The target is the minor tail protein of Omegavirus, possibly just one domain of it.

Target sequence: MIDRPVPQMVVVDHGTEAGIDWATCEAPLYGAINGYVRIPEGHPWHGLNYEEIYVEAPGGLTYSENGWIGFDTLHLGDYWPGMRQAGYGPPSFHDMEWDAGMVAEEARLLAQRVAEAAS

Starting antibody Fv, with heavy (HC) and light (LC) chains each numbered sequentially: VH: QVQLVQSGGGLVKPGGSLRLSCAASGFTISENLMSWIRQAPGKGLEWVSDIAKYDDNAEYADFVKGRLTISRDNVKNSMYLHMNSLRVEDTAVYYCARLQEGFDVWGQGTLVTVSA VL: EIVMTQSPGTLSLSPGETATLSCRASQMVREILLAWYQQRRGQAPRLLIYGASIRATDTPDRFRGSGSGTDFILTISRLEPEDFAVYYCQYHHHNRITFGQGTKLEIK

Structure prediction before any mutation:
Amino acid sequence: MIDRPVPQMVVVDHGTEAGIDWATCEAPLYGAINGYVRIPEGHPWHGLNYEEIYVEAPGGLTYSENGWIGFDTLHLGDYWPGMRQAGYGPPSFHDMEWDAGMVAEEARLLAQRVAEAAS
Amino acid sequence: QVQLVQSGGGLVKPGGSLRLSCAASGFTISENLMSWIRQAPGKGLEWVSDIAKYDDNAEYADFVKGRLTISRDNVKNSMYLHMNSLRVEDTAVYYCARLQEGFDVWGQGTLVTVSA
Amino acid sequence: EIVMTQSPGTLSLSPGETATLSCRASQMVREILLAWYQQRRGQAPRLLIYGASIRATDTPDRFRGSGSGTDFILTISRLEPEDFAVYYCQYHHHNRITFGQGTKLEIK
């Protein structure tokens, strides 16, 4: 059983990339999906606040708790279908229309970067 | 009509236990993130706990420290807050609420008084 | 942890006036995750605004939310007697839900 990055958020997908656990979770708002990566004990980033970690992620990191770091997908220019039901208009030409697979790919990329930073 | 109806409050001594109930109608409770929020007399709102959709995974505010447990009964379309080792500072009105883009449905509140 | 600080604590105004209520976050936050609630005396809270600026169902158009970053404003135009209540801002950050301490809007 994989420990959840965020206990109240349903895990949508998970795996291990370059020895680093990753997961995607259903955010409670707008049908969005967030991405998370577990920082192993002994890693230079273990226990750090996300503001102290310099790594590429969509919109930067916004989560660091329970041994996980993560990013959300609700930044300016991000679009999820649930935003339409919530009263936002359709996506603009320049919006990134996210889906769960795209978030999983970004989570795997983040896991690779975490693995590369180990030493 | 979408509604949350609460019950189960009362007076209890420190160290005591109590179970709060929150019955939903007009929507399926297991398909929504559900929360408990409390308000001490004359004070502001304070988040207590969430329960995940579909299963029993939950998150708690730091002050809870294992004393309060959230649960759900999908057959009764109801949510509960199991309260143990109660302290005087737990005296508050407890609300259940449904989270969508915000807390769009609230129960009427249940008063819990913890007094010697 | 993200702390939401509301000001003023109490605002005394008359019907017909405009109220401006402030909510400040301790760090940069996403406005799409910011909500406002009204609580009239003896009642449960009621959702007014979500996404910092989108009015919830049945919220009158005299209620307007704005802001970004760390500073958020609820403006209530043409105050009516039923608007004299306590107002809370709220933010949802991954695993945490945080309320401001409230602003009491009272009749002068």

Every effect described here rests on how a structure prediction model rates the interface, so structures and outcomes alike are computed rather than measured.

The first mutant is HC G102N, and the modelled interface deteriorates sharply. The glycine, in CDR-H3, has no steady target contact, and the asparagine only grazes target L29. Nearby, HC L99 loses target P28, and HC E101 trades target A86 for L29. The loop may depend on glycine's small size or flexibility.

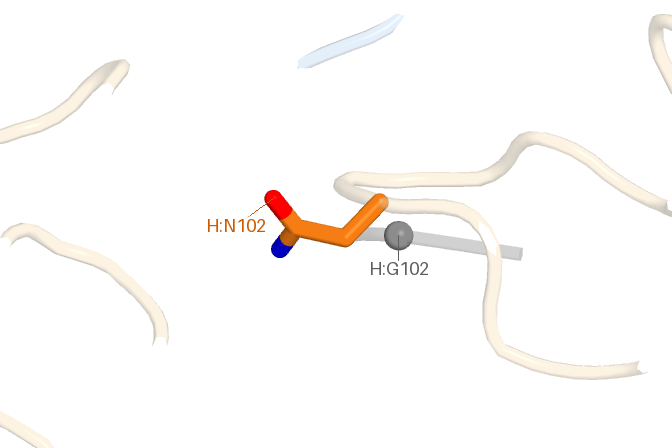
HC G102N, with the old side chain in gray and the new in orange; target residues, blue in these close-ups, are too distant to appear here. These views use one predicted model apiece and draw its polar contacts as dashes; the description keeps to bonds found in a majority of the models.

With the framework swap LC Y50R, the modelled interaction gets weaker. Arginine, like tyrosine, rests against target A86 and hydrogen-bonds to its backbone, while HC L99 loses target P28 and HC E101 picks up L29. A charged side chain may suit this nonpolar spot less well, though the local contacts show no difference.

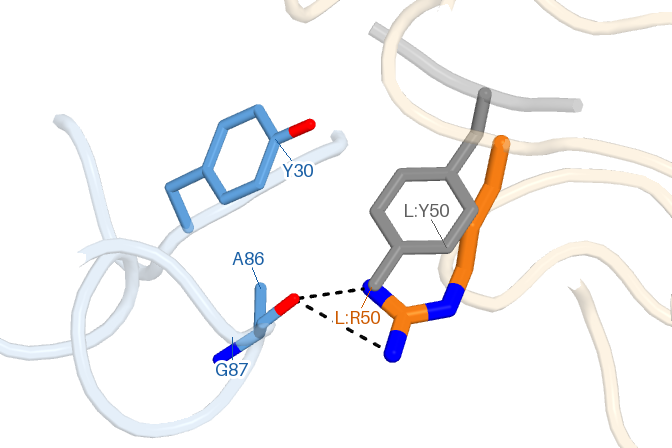
LC Y50R beside target Y30, A86 and G87.

LC H92Y, in CDR-L3, has a positive predicted effect and becomes the current lead. Both residues lie against target P28. Aromatic rings stack well on proline, and tyrosine's larger face plausibly covers it better.

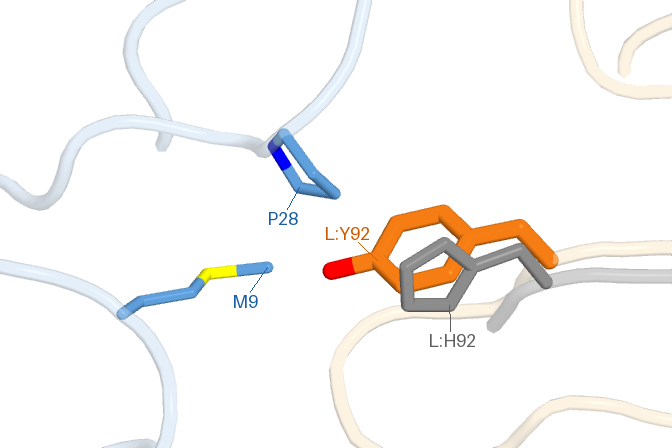
LC H92Y with target M9 and P28.

The triple mutant LC R30H/I32L/Y92F is less likely to bind, by the model. In the current lead, LC R30 forms a salt bridge with target D72 and a hydrogen bond with H75. Histidine makes neither, simply leaning on target L74 and H75. Leucine preserves the contacts of LC I32, and the ring at LC 92 moves from target P28 to L29. The lost polar bonds are a reasonable suspect, but no swap is isolated.

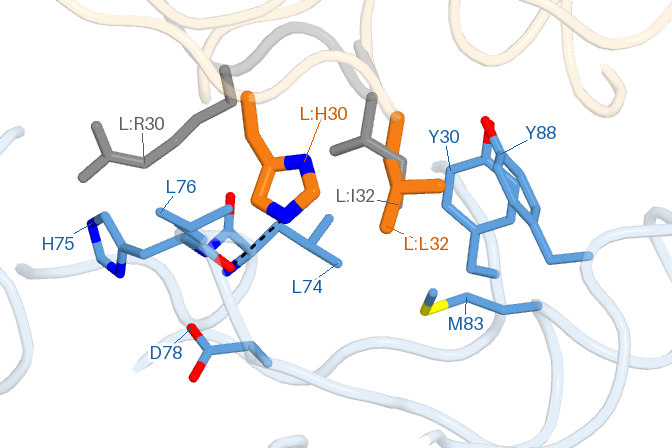
LC I32L and R30H near target Y30, L74, H75, M83 and Y88.

HC L33V leaves the modelled interface about as good as before, and the leucine stays. This CDR-H1 residue touches target Q8 and P28. The shorter valine reaches only P28, while LC Y92 adds a contact with target L29, perhaps making up the difference.

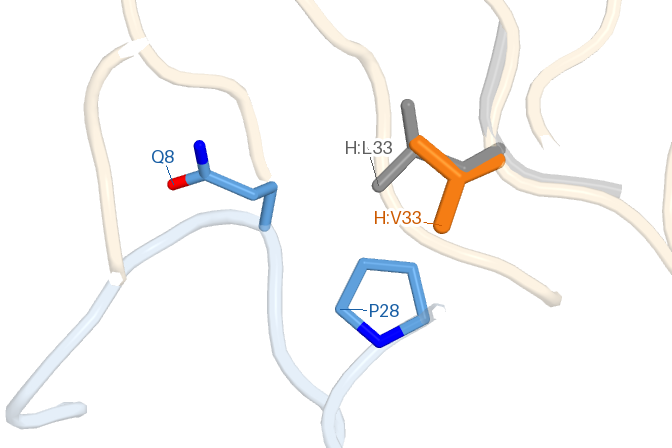
HC L33V next to target Q8 and P28.

For HC L33E, at the same position, the predicted effect is strongly negative. Glutamate hardly reaches target Q8 or P28. HC D50 loses its hydrogen bond to Q8, although LC Y92 gains one, and HC L99 loses target L29. Since valine is tolerated, the likely problem is a negative charge in a spot suited to a hydrophobic side chain.

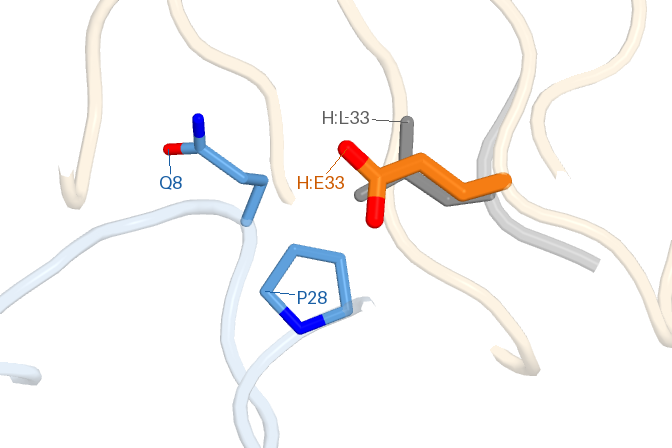
HC L33E next to target Q8 and P28.

The modelled interaction weakens with LC R96H. The CDR-L3 arginine forms a salt bridge with target E65, which histidine only brushes. Being shorter and mostly uncharged, histidine is probably a poor partner for that acid.

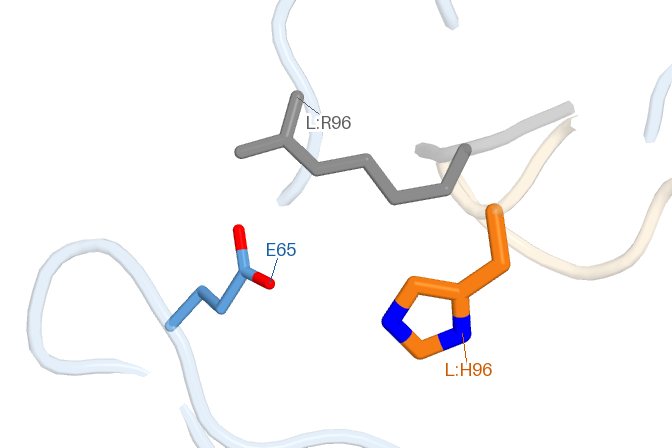
LC R96H and target E65.

HC F103Q improves the modelled interface and joins LC H92Y in the current lead. Neither side chain at this CDR-H3 position makes steady target contact, so the effect looks indirect. HC K53 and Y54 now meet target V10, and HC E101 hydrogen-bonds to the backbone of target Y30, while HC L99 lets go of target P28 and L29. The antibody may be settling slightly differently on the target.

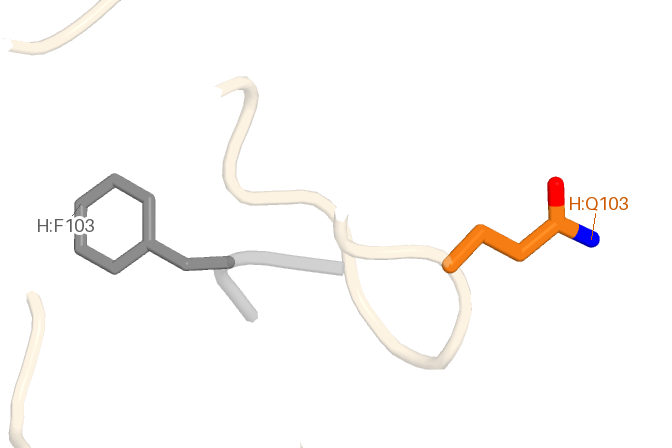
HC F103Q, with the old binder laid onto the new pose and no target residue near enough to draw.

HC A52Q makes the antibody much less likely to bind, by the model. The CDR-H2 alanine sits against target Q8, and with glutamine the model finds no reliable placement for the antibody. There may be no room for a longer side chain, but no trustworthy contacts are available to confirm that.

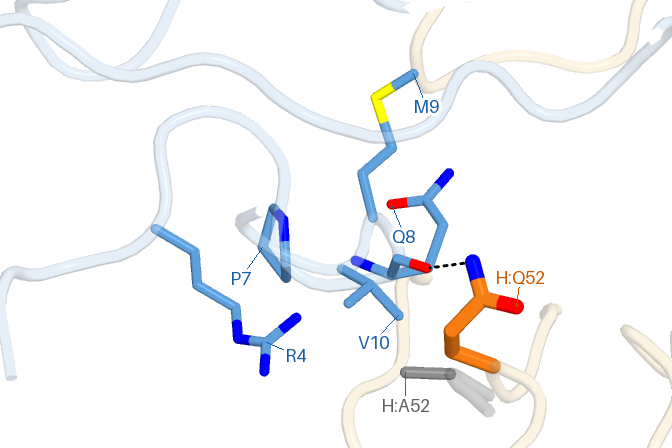
HC A52Q beside target R4, P7, Q8, M9 and V10.

The predicted effect of LC I32A is roughly neutral, and the current lead is unchanged. The CDR-L1 isoleucine nestles among target Y30, L74, M83 and Y88. Alanine retains only Y30, including the backbone hydrogen bond. LC L33 loses target Y30, but LC R30 gains L74 and LC H94 gains D72. The backbone bond and these adjustments may be enough to make the larger side chain dispensable.

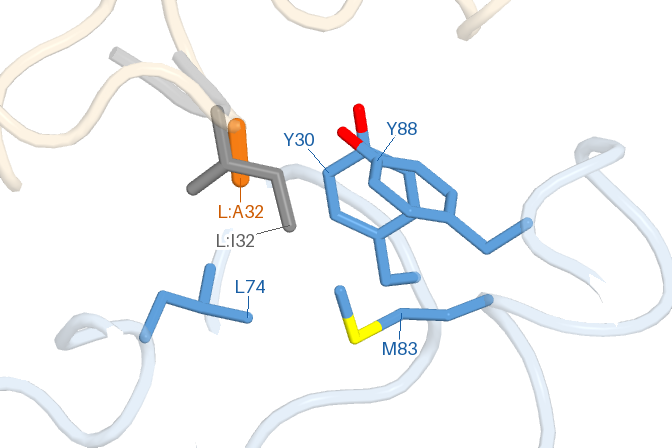
LC I32A among target Y30, L74, M83 and Y88.

With LC G51F, in CDR-L2, the modelled interface deteriorates. Glycine only skims target Y30 and Y88, whereas phenylalanine presses against both and against M83. Meanwhile, LC I32 loses Y88. The ring may crowd a patch that is already occupied, so extra contact need not mean a better fit.

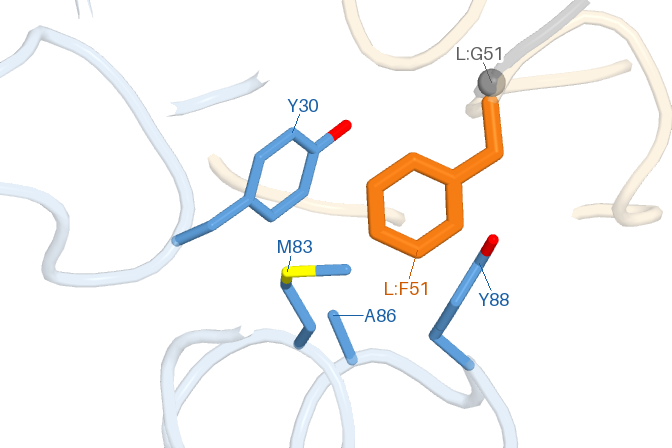
LC G51F with target Y30, M83, A86 and Y88.

Combining HC Y54H/E101L with LC R30L makes the modelled interaction far weaker. The antibody adopts a different pose. HC 54 leaves target V10 for H94, D95 and M96, and HC 101 leaves target L29, Y30 and A86 for W80. LC 30 gives up its salt bridge with target D72 and lands on A86 and Y88. These contacts reflect the overall move and cannot tell us which swap causes it.

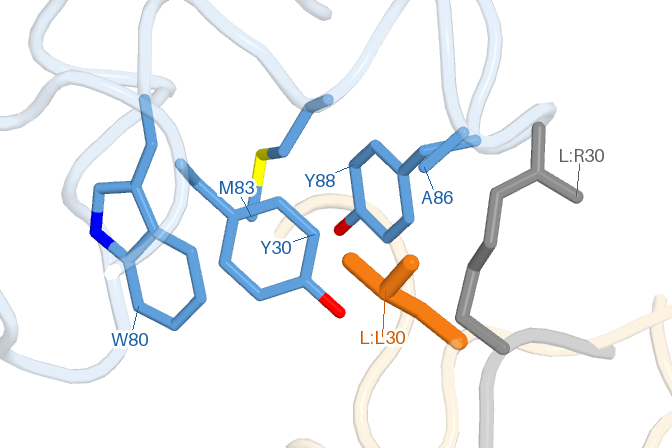
LC R30L near target Y30, W80, M83, A86 and Y88, with the old binder laid onto the new pose.

HC D50E together with LC Y92R/R96Y has a strongly negative predicted effect. The original residues supply a hydrogen bond to target Q8, a ring against P28 and a salt bridge to E65, respectively. The mutant has no dependable pose. Losing LC R96 is unfavorable in the earlier histidine mutant too, but the blame here cannot be divided.

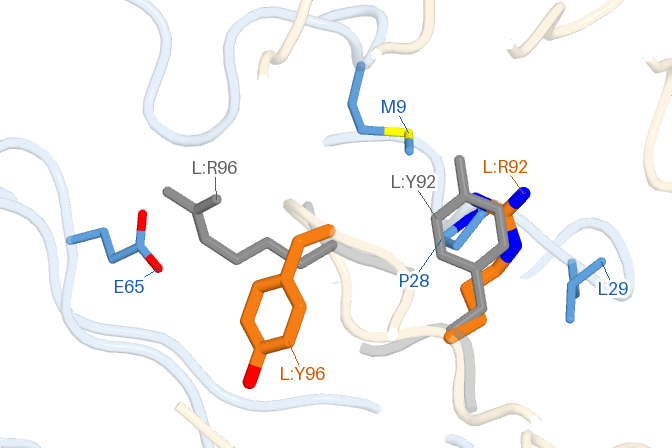
LC R96Y and Y92R near target M9, P28, L29 and E65, with the mutant laid onto the earlier design's pose.

HC E59N makes little difference to the modelled interface and is not kept. The glutamate lies against target P7 and Q8, close to the like-charged E65. Asparagine maintains that packing, removes the charge and adds a hydrogen bond to Q8. The contacts do not explain why this apparently helpful chemistry brings no gain.

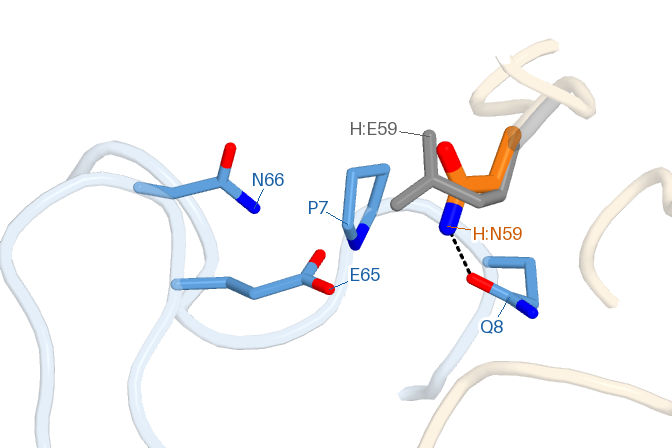
HC E59N with target P7, Q8, E65 and N66.

The mutant carrying HC E59D and LC Y50M/I54V is about as likely to bind, by the model, so the current lead stands. Aspartate keeps target P7, loses Q8 and remains near E65. Methionine touches target A86 without tyrosine's hydrogen bond, and valine still meets Y88. New CDR-L3 contacts may offset the losses: LC Y92 reaches target L29, LC H93 reaches D72, and LC H94 hydrogen-bonds to N34.

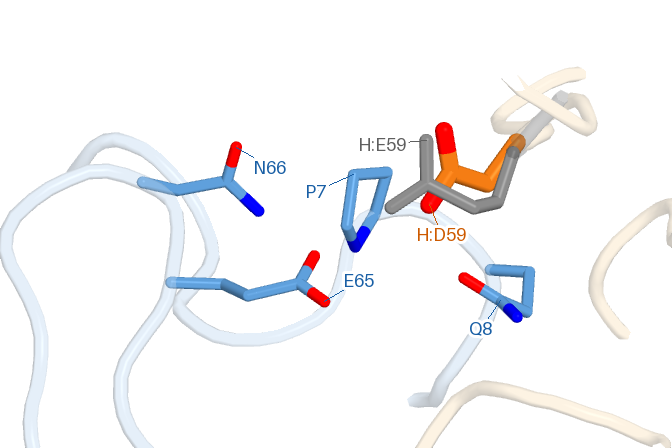
HC E59D with target P7, Q8, E65 and N66.

With HC E101A and LC I54A/Y92W, the modelled interaction gets stronger, and all three swaps enter the current lead. Alanine at HC 101 still touches target Y30 but gives up the backbone hydrogen bond, along with L29 and A86. LC A54 stays against target Y88, which LC Y50 now reaches too, while LC H94 loses target N34. Tryptophan spans target P28 and L29, where tyrosine covered only P28. A broader ring and one less charge on this nonpolar surface could both help, though their contributions cannot be separated.

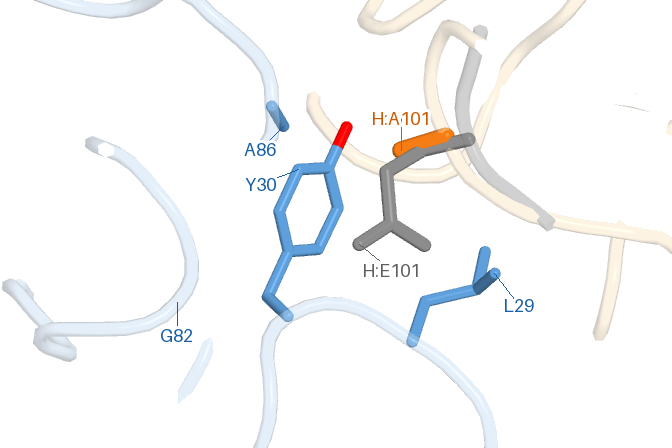
HC E101A near target L29, Y30, G82 and A86.

That mutant is the best design overall, with a confidently predicted interface that is far better than the starting one. Relative to the start, it carries HC E101A/F103Q and LC I54A/H92W.

Final sequence: VH: QVQLVQSGGGLVKPGGSLRLSCAASGFTISENLMSWIRQAPGKGLEWVSDIAKYDDNAEYADFVKGRLTISRDNVKNSMYLHMNSLRVEDTAVYYCARLQAGQDVWGQGTLVTVSA VL: EIVMTQSPGTLSLSPGETATLSCRASQMVREILLAWYQQRRGQAPRLLIYGASARATDTPDRFRGSGSGTDFILTISRLEPEDFAVYYCQYWHHNRITFGQGTKLEIK

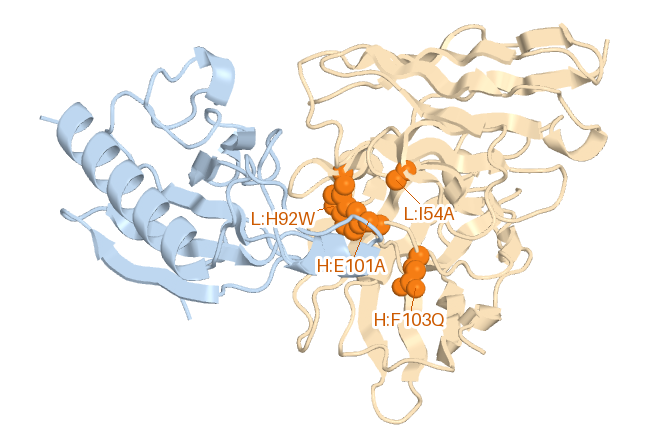
The final complex, with the target in pale blue, the binder in pale orange and the side chains that differ from the start as orange spheres.

For this target, the predictions favor nonpolar coverage of P28, L29 and Y30. That means a large aromatic at LC 92, where tyrosine beats histidine and tryptophan is part of the best combination. Around target Q8, they favor leucine or valine at HC 33 and a small alanine at HC 52, alongside the hydrogen bond from HC D50.

They also favor keeping positive charges opposite the target's acids. The clearest case is LC R96 with target E65, while LC R30 with target D72 is tested only in combinations. HC K53 and D55 form salt bridges with target E26 and R4, and LC H93, H94 and N95 hydrogen-bond around target Y36, T62 and E65, but none of these is varied.

There is more freedom at HC 59 and LC 32, and alanines at HC 101 and LC 54 fit the best design. Away from direct contact, glutamine is preferred to phenylalanine at HC 103. The predictions argue against glutamate at HC 33, arginine at LC 50, and added bulk at HC A52, HC G102 or LC G51.